Scientist: A cysteine in a loop between two strands marks this site on adenosylcobinamide kinase/adenosylcobinamide-phosphate guanylyltransferase from Eubacteriales.

The target sequence is: MILIFGGAYQGKLAYAKENFQIDEKDVFFCKDDLAELDTSKKVIADLEKFTYACVAAEENPVERLDGIWHLLEDKILIADDVSQGVVPMDKTARAWREANGRVLIKLGKRADQVIRVFCGLGQRVK

The starting minibinder, 93 residues long, is: GPLLLRDLNFKIEVEIKKKGDNGKPIKEKAKELMKEILENAGDVEITEKDKDRMRDVFRDVLVRIAKKLRKKGYDIKDDDIKVSVDLSKKKPN

Co-folded model of the target and the binder:
Amino acid sequence: MILIFGGAYQGKLAYAKENFQIDEKDVFFCKDDLAELDTSKKVIADLEKFTYACVAAEENPVERLDGIWHLLEDKILIADDVSQGVVPMDKTARAWREANGRVLIKLGKRADQVIRVFCGLGQRVK
Amino acid sequence: GPLLLRDLNFKIEVEIKKKGDNGKPIKEKAKELMKEILENAGDVEITEKDKDRMRDVFRDVLVRIAKKLRKKGYDIKDDDIKVSVDLSKKKPN
């Protein structure tokens, strides 16, 4: 499994497409209103939205991902690092930031490769 | 071997057609982004295709700021923003 992470709008998907020869049809885009993953796709993008959907539904995203880990082992997972921001706006936003942090730590430990993308540049950190 | 960013004369040039306060917040953000790239990416492997992706991402960030500024009444358009990236090699000696 490959984890690609970084801030919003840093070019994570464009980096993935260019460096791993994937195209749009290979990508499942998570939604923040439904805690769903299409594991038939090679790439799962916007994973922070899946985390938000889990938090909003009072589900544990780490446990959800652990339950399907065997389906994720050969995939590319792309997620925003949502640690940015000065003051949490509400309870759900704070829970989401905490949950996203736990998800990224879990994925980072299990990934074969972790890439941080900043301004279109990819830096391998594992 | 691979070319590392620290071994290049790396520059990002940002040109804003509009002058005065309308362009100032965008110039400040561009300066912040350039500083972060230089501080964090010294050992990042670089190719010519990275140049185009960096330019596009850098410009997209600035364009998003321009959208927010227009909502606040600033007279700044997406086409006022031009970005170029230079990855020339440092010469020996």
């Amino acid at each position: 499994m490959i984890l690609i992470f970084g801030g919003a709008y840093q070019g994570k998907l464009a980096y993935a497409k260019e460096n791993f020869q994937i195209d749009e049809k290979d990508v499942f885009f998570c939604k923040d209103d439904l805690a769903e993953l299409d594991t038939s796709k090679k790439v799962i993008a916007d994973l922070e939205k899946f985390t938000y959907a889990c938090v909003a539904a009072e589900e544990n995203p780490v446990e959800r991902l652990d339950g399907i880990w065997h389906l994720l082992e050969d995939k590319i997972l792309i997620a925003d690092d949502v640690s940015q921001g000065v003051v949490p706006m509400d309870k759900t936003a704070r829970a989401w930031r905490e949950a996203n942090g736990r998800v990224l730590i879990k994925l980072g430990k299990r990934a074969d490769q972790v890439i941080r993308v900043f301004c279109g540049l990819g830096q391998r950190v594992k | 071997g691979p070319l590392l960013l620290r071994d290049l004369n790396f520059k990002i040039e940002v040109e804003i057609k509009k002058k005065g306060d309308n362009g100032k917040p965008i110039k400040e953000k561009a300066k912040e982004l350039m500083k972060e790239i230089l501080e964090n990416a010294g050992d990042v492997e670089i190719t010519e295709k990275d140049k185009d992706r960096m330019r596009d991402v850098f410009r997209d960030v600035l364009v998003r700021i321009a959208k927010k500024l227009r909502k606040k009444g600033y007279d700044i358009k997406d086409d006022d923003i031009k970005v170029s990236v230079d990855l020339s090699k440092k010469k020996p000696n």

How do they meet?

Colleague: That cysteine, target C119, and its neighbours F118 and L121 offer a hydrophobic surface to the binder's two helices and their connecting loop. The second helix also reaches target Y9, Q10 and E18. All structures and binding effects here are computational predictions, not experimental measurements.

Scientist: Will I37L/V57Y let the binder engage the target more strongly?

Colleague: No, less strongly, by prediction. Binder I37 in the first helix rests on target F118 and C119, while binder V57 in the second meets target Q10, C119 and G120. The mutant cannot be placed reliably, so its contacts are unknown.

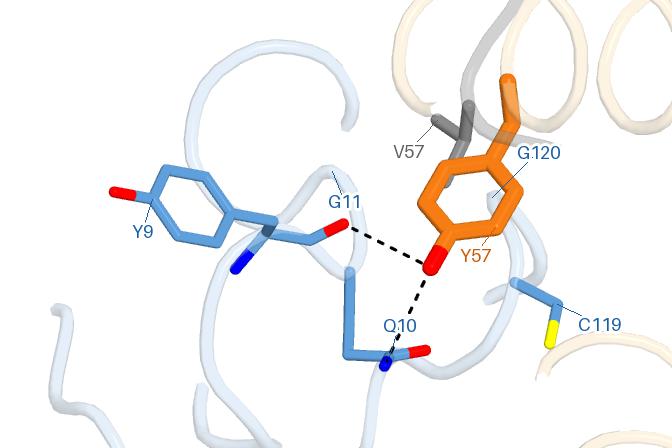
V57Y, with the old side chain gray, the new one orange, and target residues including Q10, C119 and G120 blue. Here and below, any dashes link polar atoms that lie close in one sampled model; the text goes by what most predictions agree on, which may be fewer bonds.

Scientist: I'm worried E36R/K49A/D50M/R53K might wreck binding. Should I be?

Colleague: Yes, binding is predicted to worsen. Binder R53, in the second helix, forms a salt bridge with target E18 and a hydrogen bond to the target's G120 backbone. Lysine keeps the charge but may not bridge both. With four mutations and no dependable structure, that remains a guess.

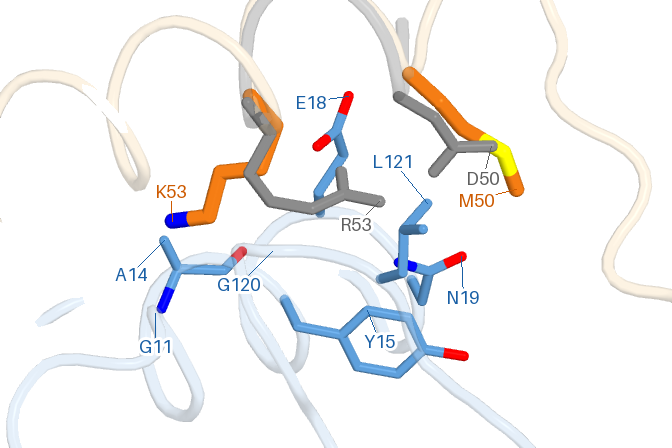
R53K and D50M laid onto the earlier pose, near target E18, G120 and L121.

Scientist: Can V44G/R53Y be regarded as beneficial for engaging the target?

Colleague: No, it is predicted to be highly detrimental. Glycine removes the binder loop side chain that touches target L121 and Q123, and tyrosine lacks the charge to pair with target E18. Either could matter, but the new arrangement is uncertain.

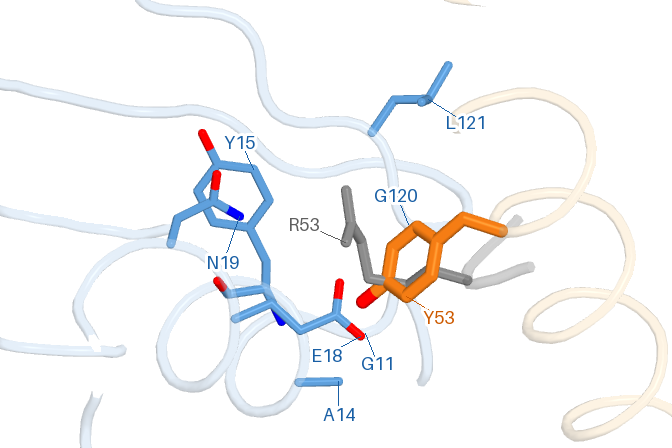
R53Y beside target A14, Y15, E18 and G120.

Scientist: Will L8F/E36Q make the binder hold more strongly?

Colleague: Yes, more strongly in the prediction, making this the best design so far. Binder position 8, on a strand, makes no steady contact either way, and position 36 keeps touching target F118, while binder V44 loses target L121. A neutral amide may suit the aromatic ring better than a carboxylate, but the contacts don't settle it.

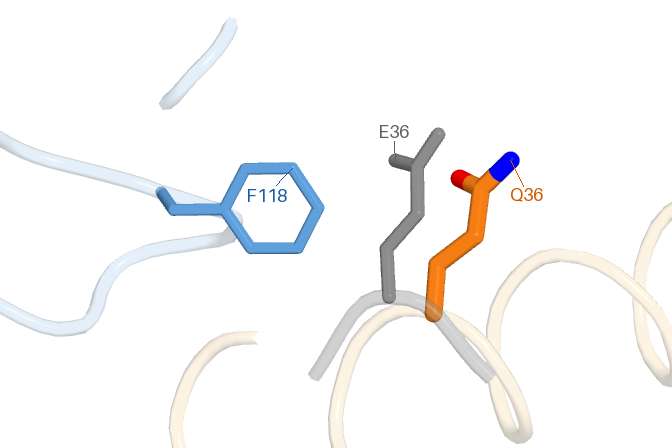
E36Q beside target F118.

Scientist: Should I worry that adding R6K/V61L might wreck binding?

Colleague: No, it is expected to enhance it, and both mutations carry forward. In the second helix, binder V61 only grazes target Y9, whereas the longer leucine settles against it. That plausibly helps, though the binder's loop mutation R6K, with no steady contact, could contribute.

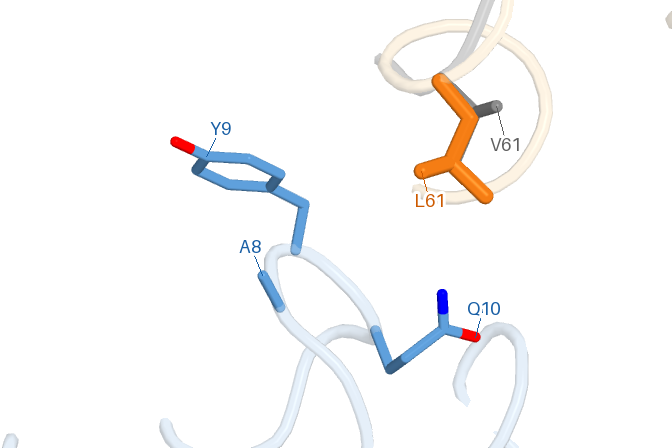
V61L beside target A8, Y9 and Q10.

Scientist: Can M54W/L61M be considered beneficial?

Colleague: No, it is computed to be very harmful. Binder M54 lies against target L121, and binder L61 against target Y9. Tryptophan may be too bulky, or methionine too flexible, but there is no trustworthy complex to check.

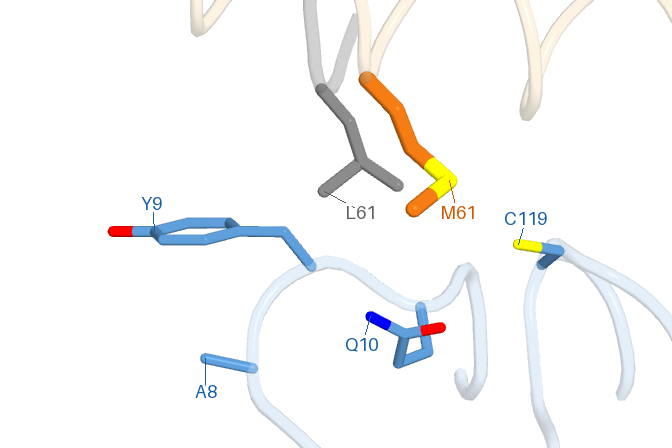
L61M near target Y9, Q10 and C119.

Scientist: Will Q36Y/V57F/L61V/K72E strengthen engagement?

Colleague: No, predicted engagement weakens. Binder Y36 leaves target F118 and hydrogen-bonds to target D81 and the G7 backbone, while binder F57 spreads onto target Y9, G11 and G120. Binder V61 still meets target Y9, and binder E72 makes no steady contact. The binder shifts, its I37 losing target C119 and its R53 losing target A14, so the new contacts may displace better ones.

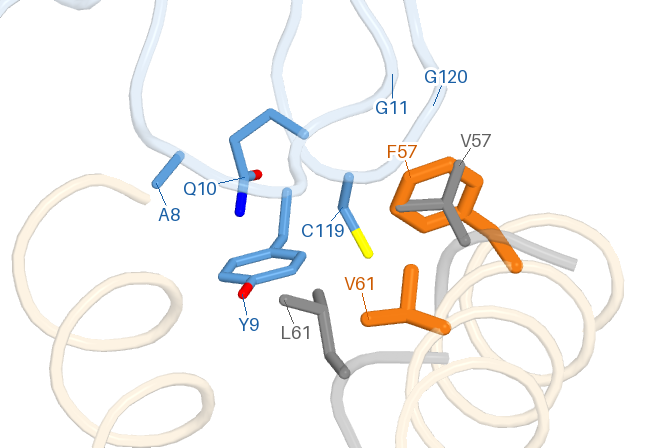
V57F and L61V near target Y9, Q10 and C119.

Scientist: I'm worried about F8L/Q36Y/L61T/K90Y. Should I be?

Colleague: Yes, binding is predicted to worsen greatly. Binder Y36 and T61 hydrogen-bond to the backbones of target G7 and Y9 respectively, but binder N40 loses its bond to target R116. Binder positions 8 and 90 stay off the interface. The new bonds may not repay the cost of displacing water and giving up leucine.

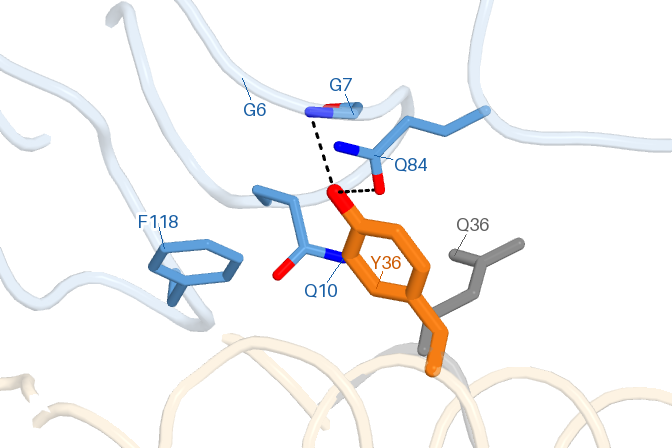
Q36Y near target G7, Q10 and F118, with the old binder laid onto the new pose.

Scientist: Can N40E/F58W count as beneficial?

Colleague: No, it is modelled as strongly detrimental. In the first helix, binder E40 keeps target F118 but loses the contact with target R116, despite their opposite charges. In the second, binder W58 still touches target C119, while binder R53 no longer nestles against target G120. The larger ring may disturb that fit.

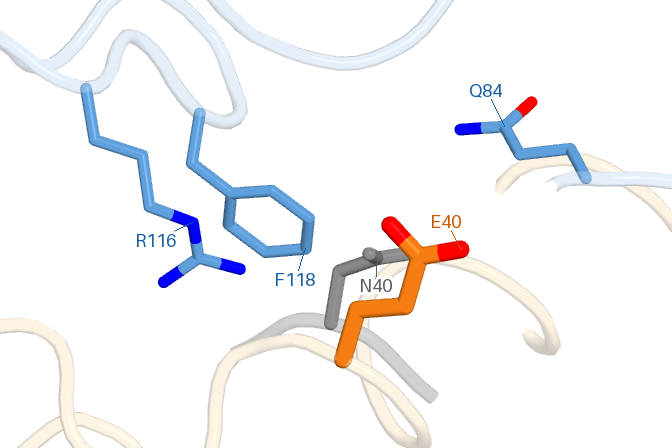
N40E near target Q84, R116 and F118, with the old binder laid onto the new pose.

Scientist: Will Q36Y/D50N/V57F/L61V let the binder grip more strongly?

Colleague: No, far less strongly, by prediction. The original residues touch target F118, L121, C119 and Y9 respectively, so much of the interface changes at once. No reliable structure emerges to show which change matters.

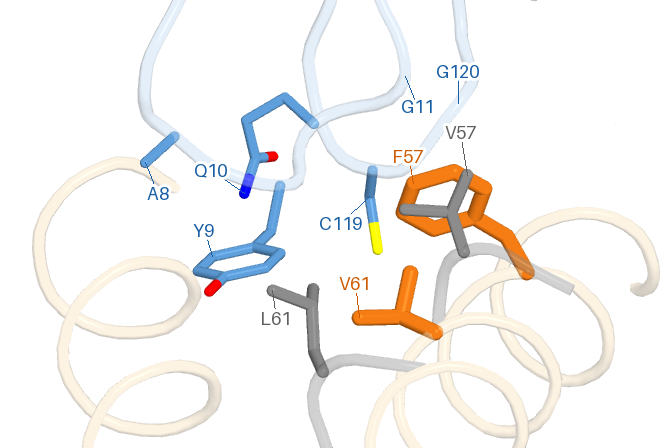
V57F and L61V beside target Y9, Q10, C119 and G120.

Scientist: Should I fear that L3E/M34E/F58L/I65E might wreck binding?

Colleague: No, predicted binding improves, and this becomes the best design so far. Binder L58 keeps the contact with target C119 using less bulk, and positions 3, 34 and 65 make no steady contact before or after. Binder N40 loses its hydrogen bond to target R116, and binder R53 its packing on target G120. Those losses also accompany N40E/F58W, so they alone probably don't explain that decline. Leucine may fit better, or the added negative charge may help; the contacts don't say.

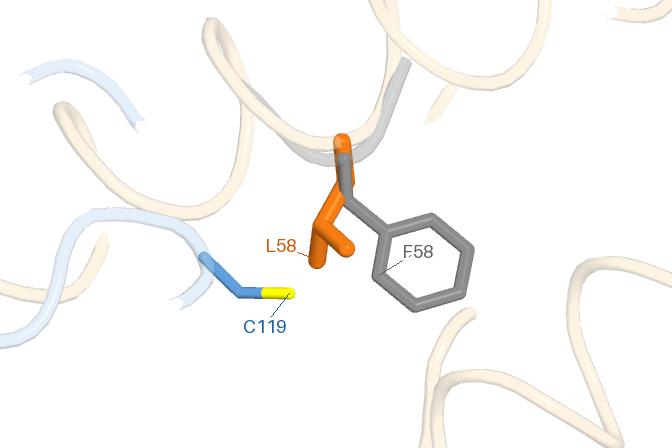
F58L beside target C119.

Scientist: Can K49Y/R53W be regarded as helpful?

Colleague: No, it is predicted to be severely detrimental. Binder K49 only brushes target E18, but binder R53 pairs with it, lies along target A14 and Y15, and bonds to the target's G120 backbone. Tryptophan is unlikely to do all that, although the mutant's placement is unresolved.

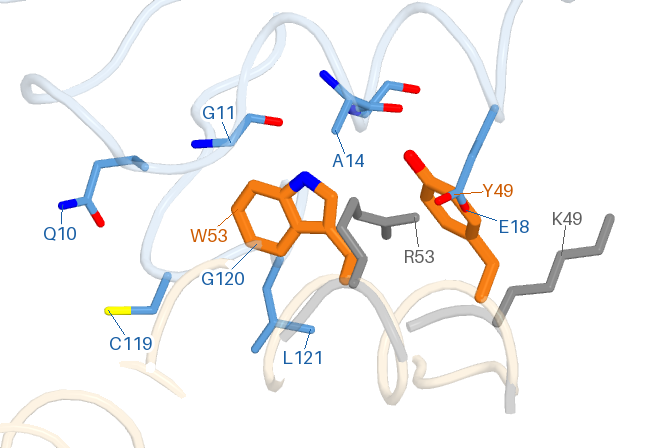
R53W and K49Y laid onto the earlier pose, near target Y15, E18 and G120.

Scientist: Will L33V/I46V/M54L/R64K give stronger engagement?

Colleague: No, much weaker engagement is expected. The shorter V46 in the binder's loop scarcely reaches target L121, and binder L54 moves from there to target C119. Binder V33 still just skims target C119, and binder K64 retains target Y9. Uncovering target L121 seems the likeliest cost of these conservative swaps.

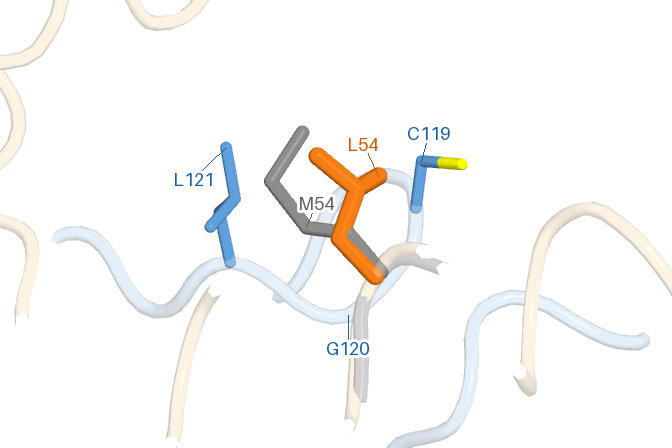
M54L beside target C119, G120 and L121.

Scientist: I'm worried Q36Y/V57Y might spoil binding. Should I be?

Colleague: Yes, computed binding worsens sharply. Binder Y36 gains fuller contact with target F118 and reaches Q10, while binder Y57 hydrogen-bonds to the backbones of target Y9 and G11. But the binder shifts, its I46 leaving target L121 and its R53 leaving target A14 and Y15, which may outweigh those gains.

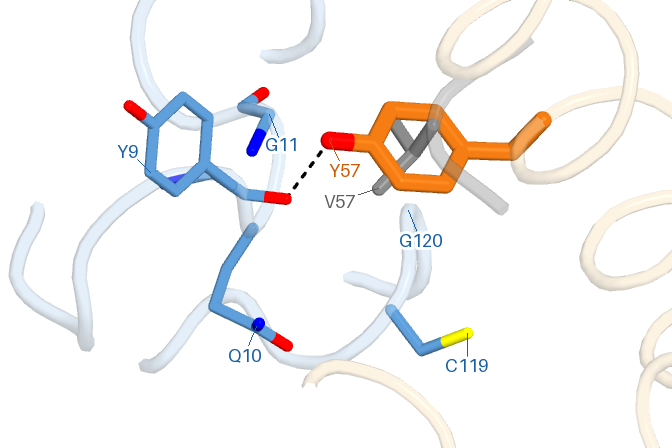
V57Y near target Y9, Q10 and G11.

Scientist: Can V57Y/K68E be called beneficial?

Colleague: No, it is predicted to be very detrimental. Binder position 68 has no steady contact either way. Binder Y57 makes the same backbone bonds, and a shift with the same losses appears without Q36Y. That suggests the ring cannot occupy valine's place without moving the binder.

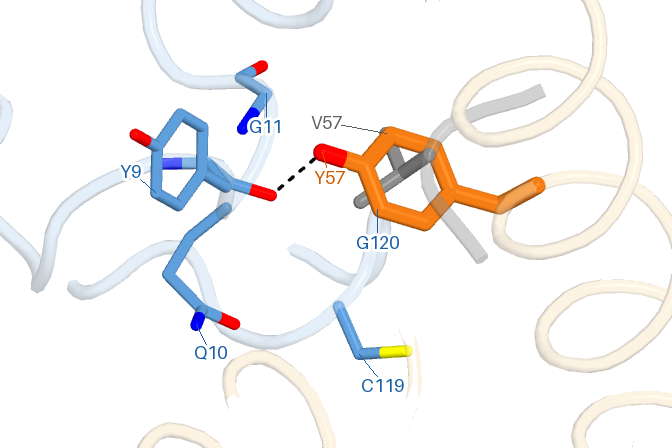
V57Y beside target Y9, G11, C119 and G120.

Scientist: Will Q36F/L61N let the binder engage more strongly?

Colleague: No, less strongly, as modelled. Binder F36 settles on target F118, but binder I37 loses that ring. Binder N61 trades leucine's packing against target Y9 for a hydrogen bond to its backbone. Both exchanges may sacrifice useful hydrophobic contact.

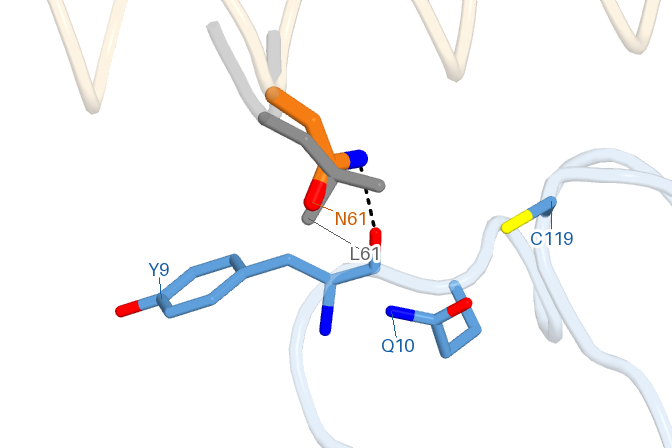
L61N near target Y9, Q10 and C119.

Scientist: Should I worry that I37F/D50K/V57I/L61M might ruin binding?

Colleague: Yes, a large decline is predicted. Two binder side chains facing target C119 grow, the charge beside target L121 reverses, and the leucine on target Y9 is replaced. Crowding is plausible, but the complex is too uncertain to show it.

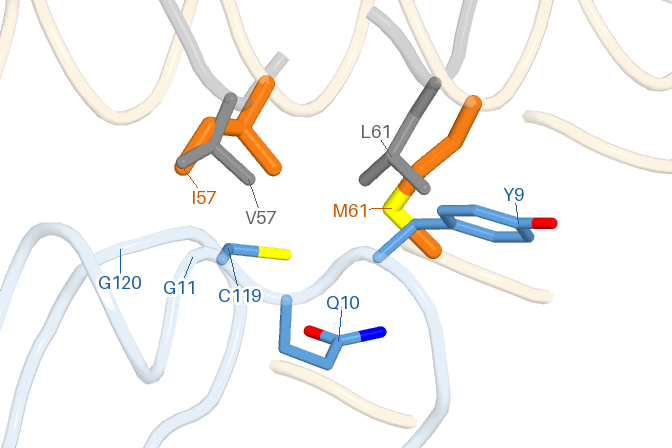
V57I and L61M near target Y9, Q10 and C119.

Scientist: Can K18P/V57Y be regarded as beneficial?

Colleague: No, it is expected to be highly detrimental. Binder K18 sits in a loop without steady target contact, where proline could restrict the backbone. Tyrosine may again fit poorly beside target Q10 and C119, though no dependable placement confirms this.

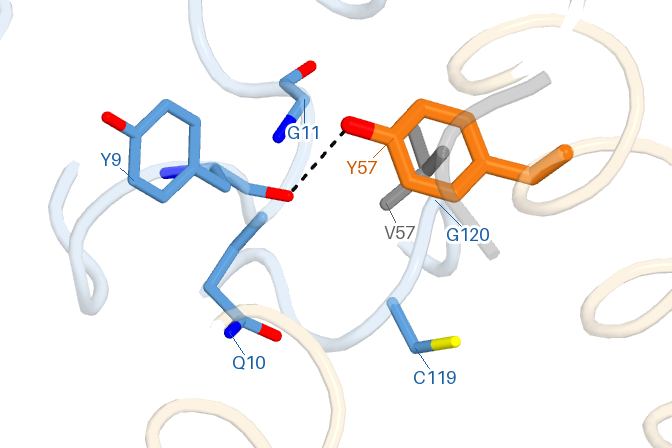
V57Y among target Q10, G11, C119 and G120.

Scientist: Which design comes out best overall?

Colleague: The one carrying L3E/R6K/L8F/M34E/E36Q/F58L/V61L/I65E. Its predicted binding is far better than the starting design's, and its interface is modelled with confidence.

Its sequence is: GPELLKDFNFKIEVEIKKKGDNGKPIKEKAKELEKQILENAGDVEITEKDKDRMRDVLRDLLVREAKKLRKKGYDIKDDDIKVSVDLSKKKPN

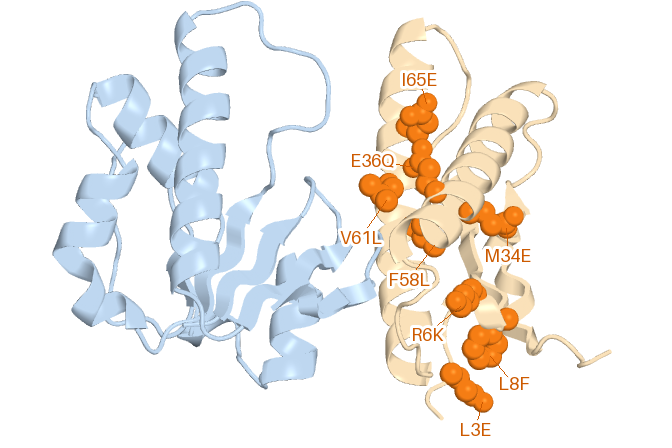
The whole final complex, with the target pale blue, the binder pale orange, and side chains that differ from the start as orange spheres.

Scientist: So what does this target want from a binder?

Colleague: The predictions favor compact hydrophobic side chains around target C119, supplied by binder I37, V57 and L58, with binder I37 and N40 covering target F118. Target L121 is covered by binder I46, D50 and M54, where reach seems to matter, and target Q123 by binder V44. Against target Y9, they favor leucine at binder position 61, alongside R64. At binder position 53 they favor arginine, which combines packing, a backbone hydrogen bond and a salt bridge to target E18.

They disfavor mutants that enlarge binder V57, replace R53, put an aromatic residue at 36 or make 61 polar. Because the mutations come in groups, each preference is an inference. Across these mutants, preserving the existing fit is predicted to serve better than adding hydrogen bonds at its expense.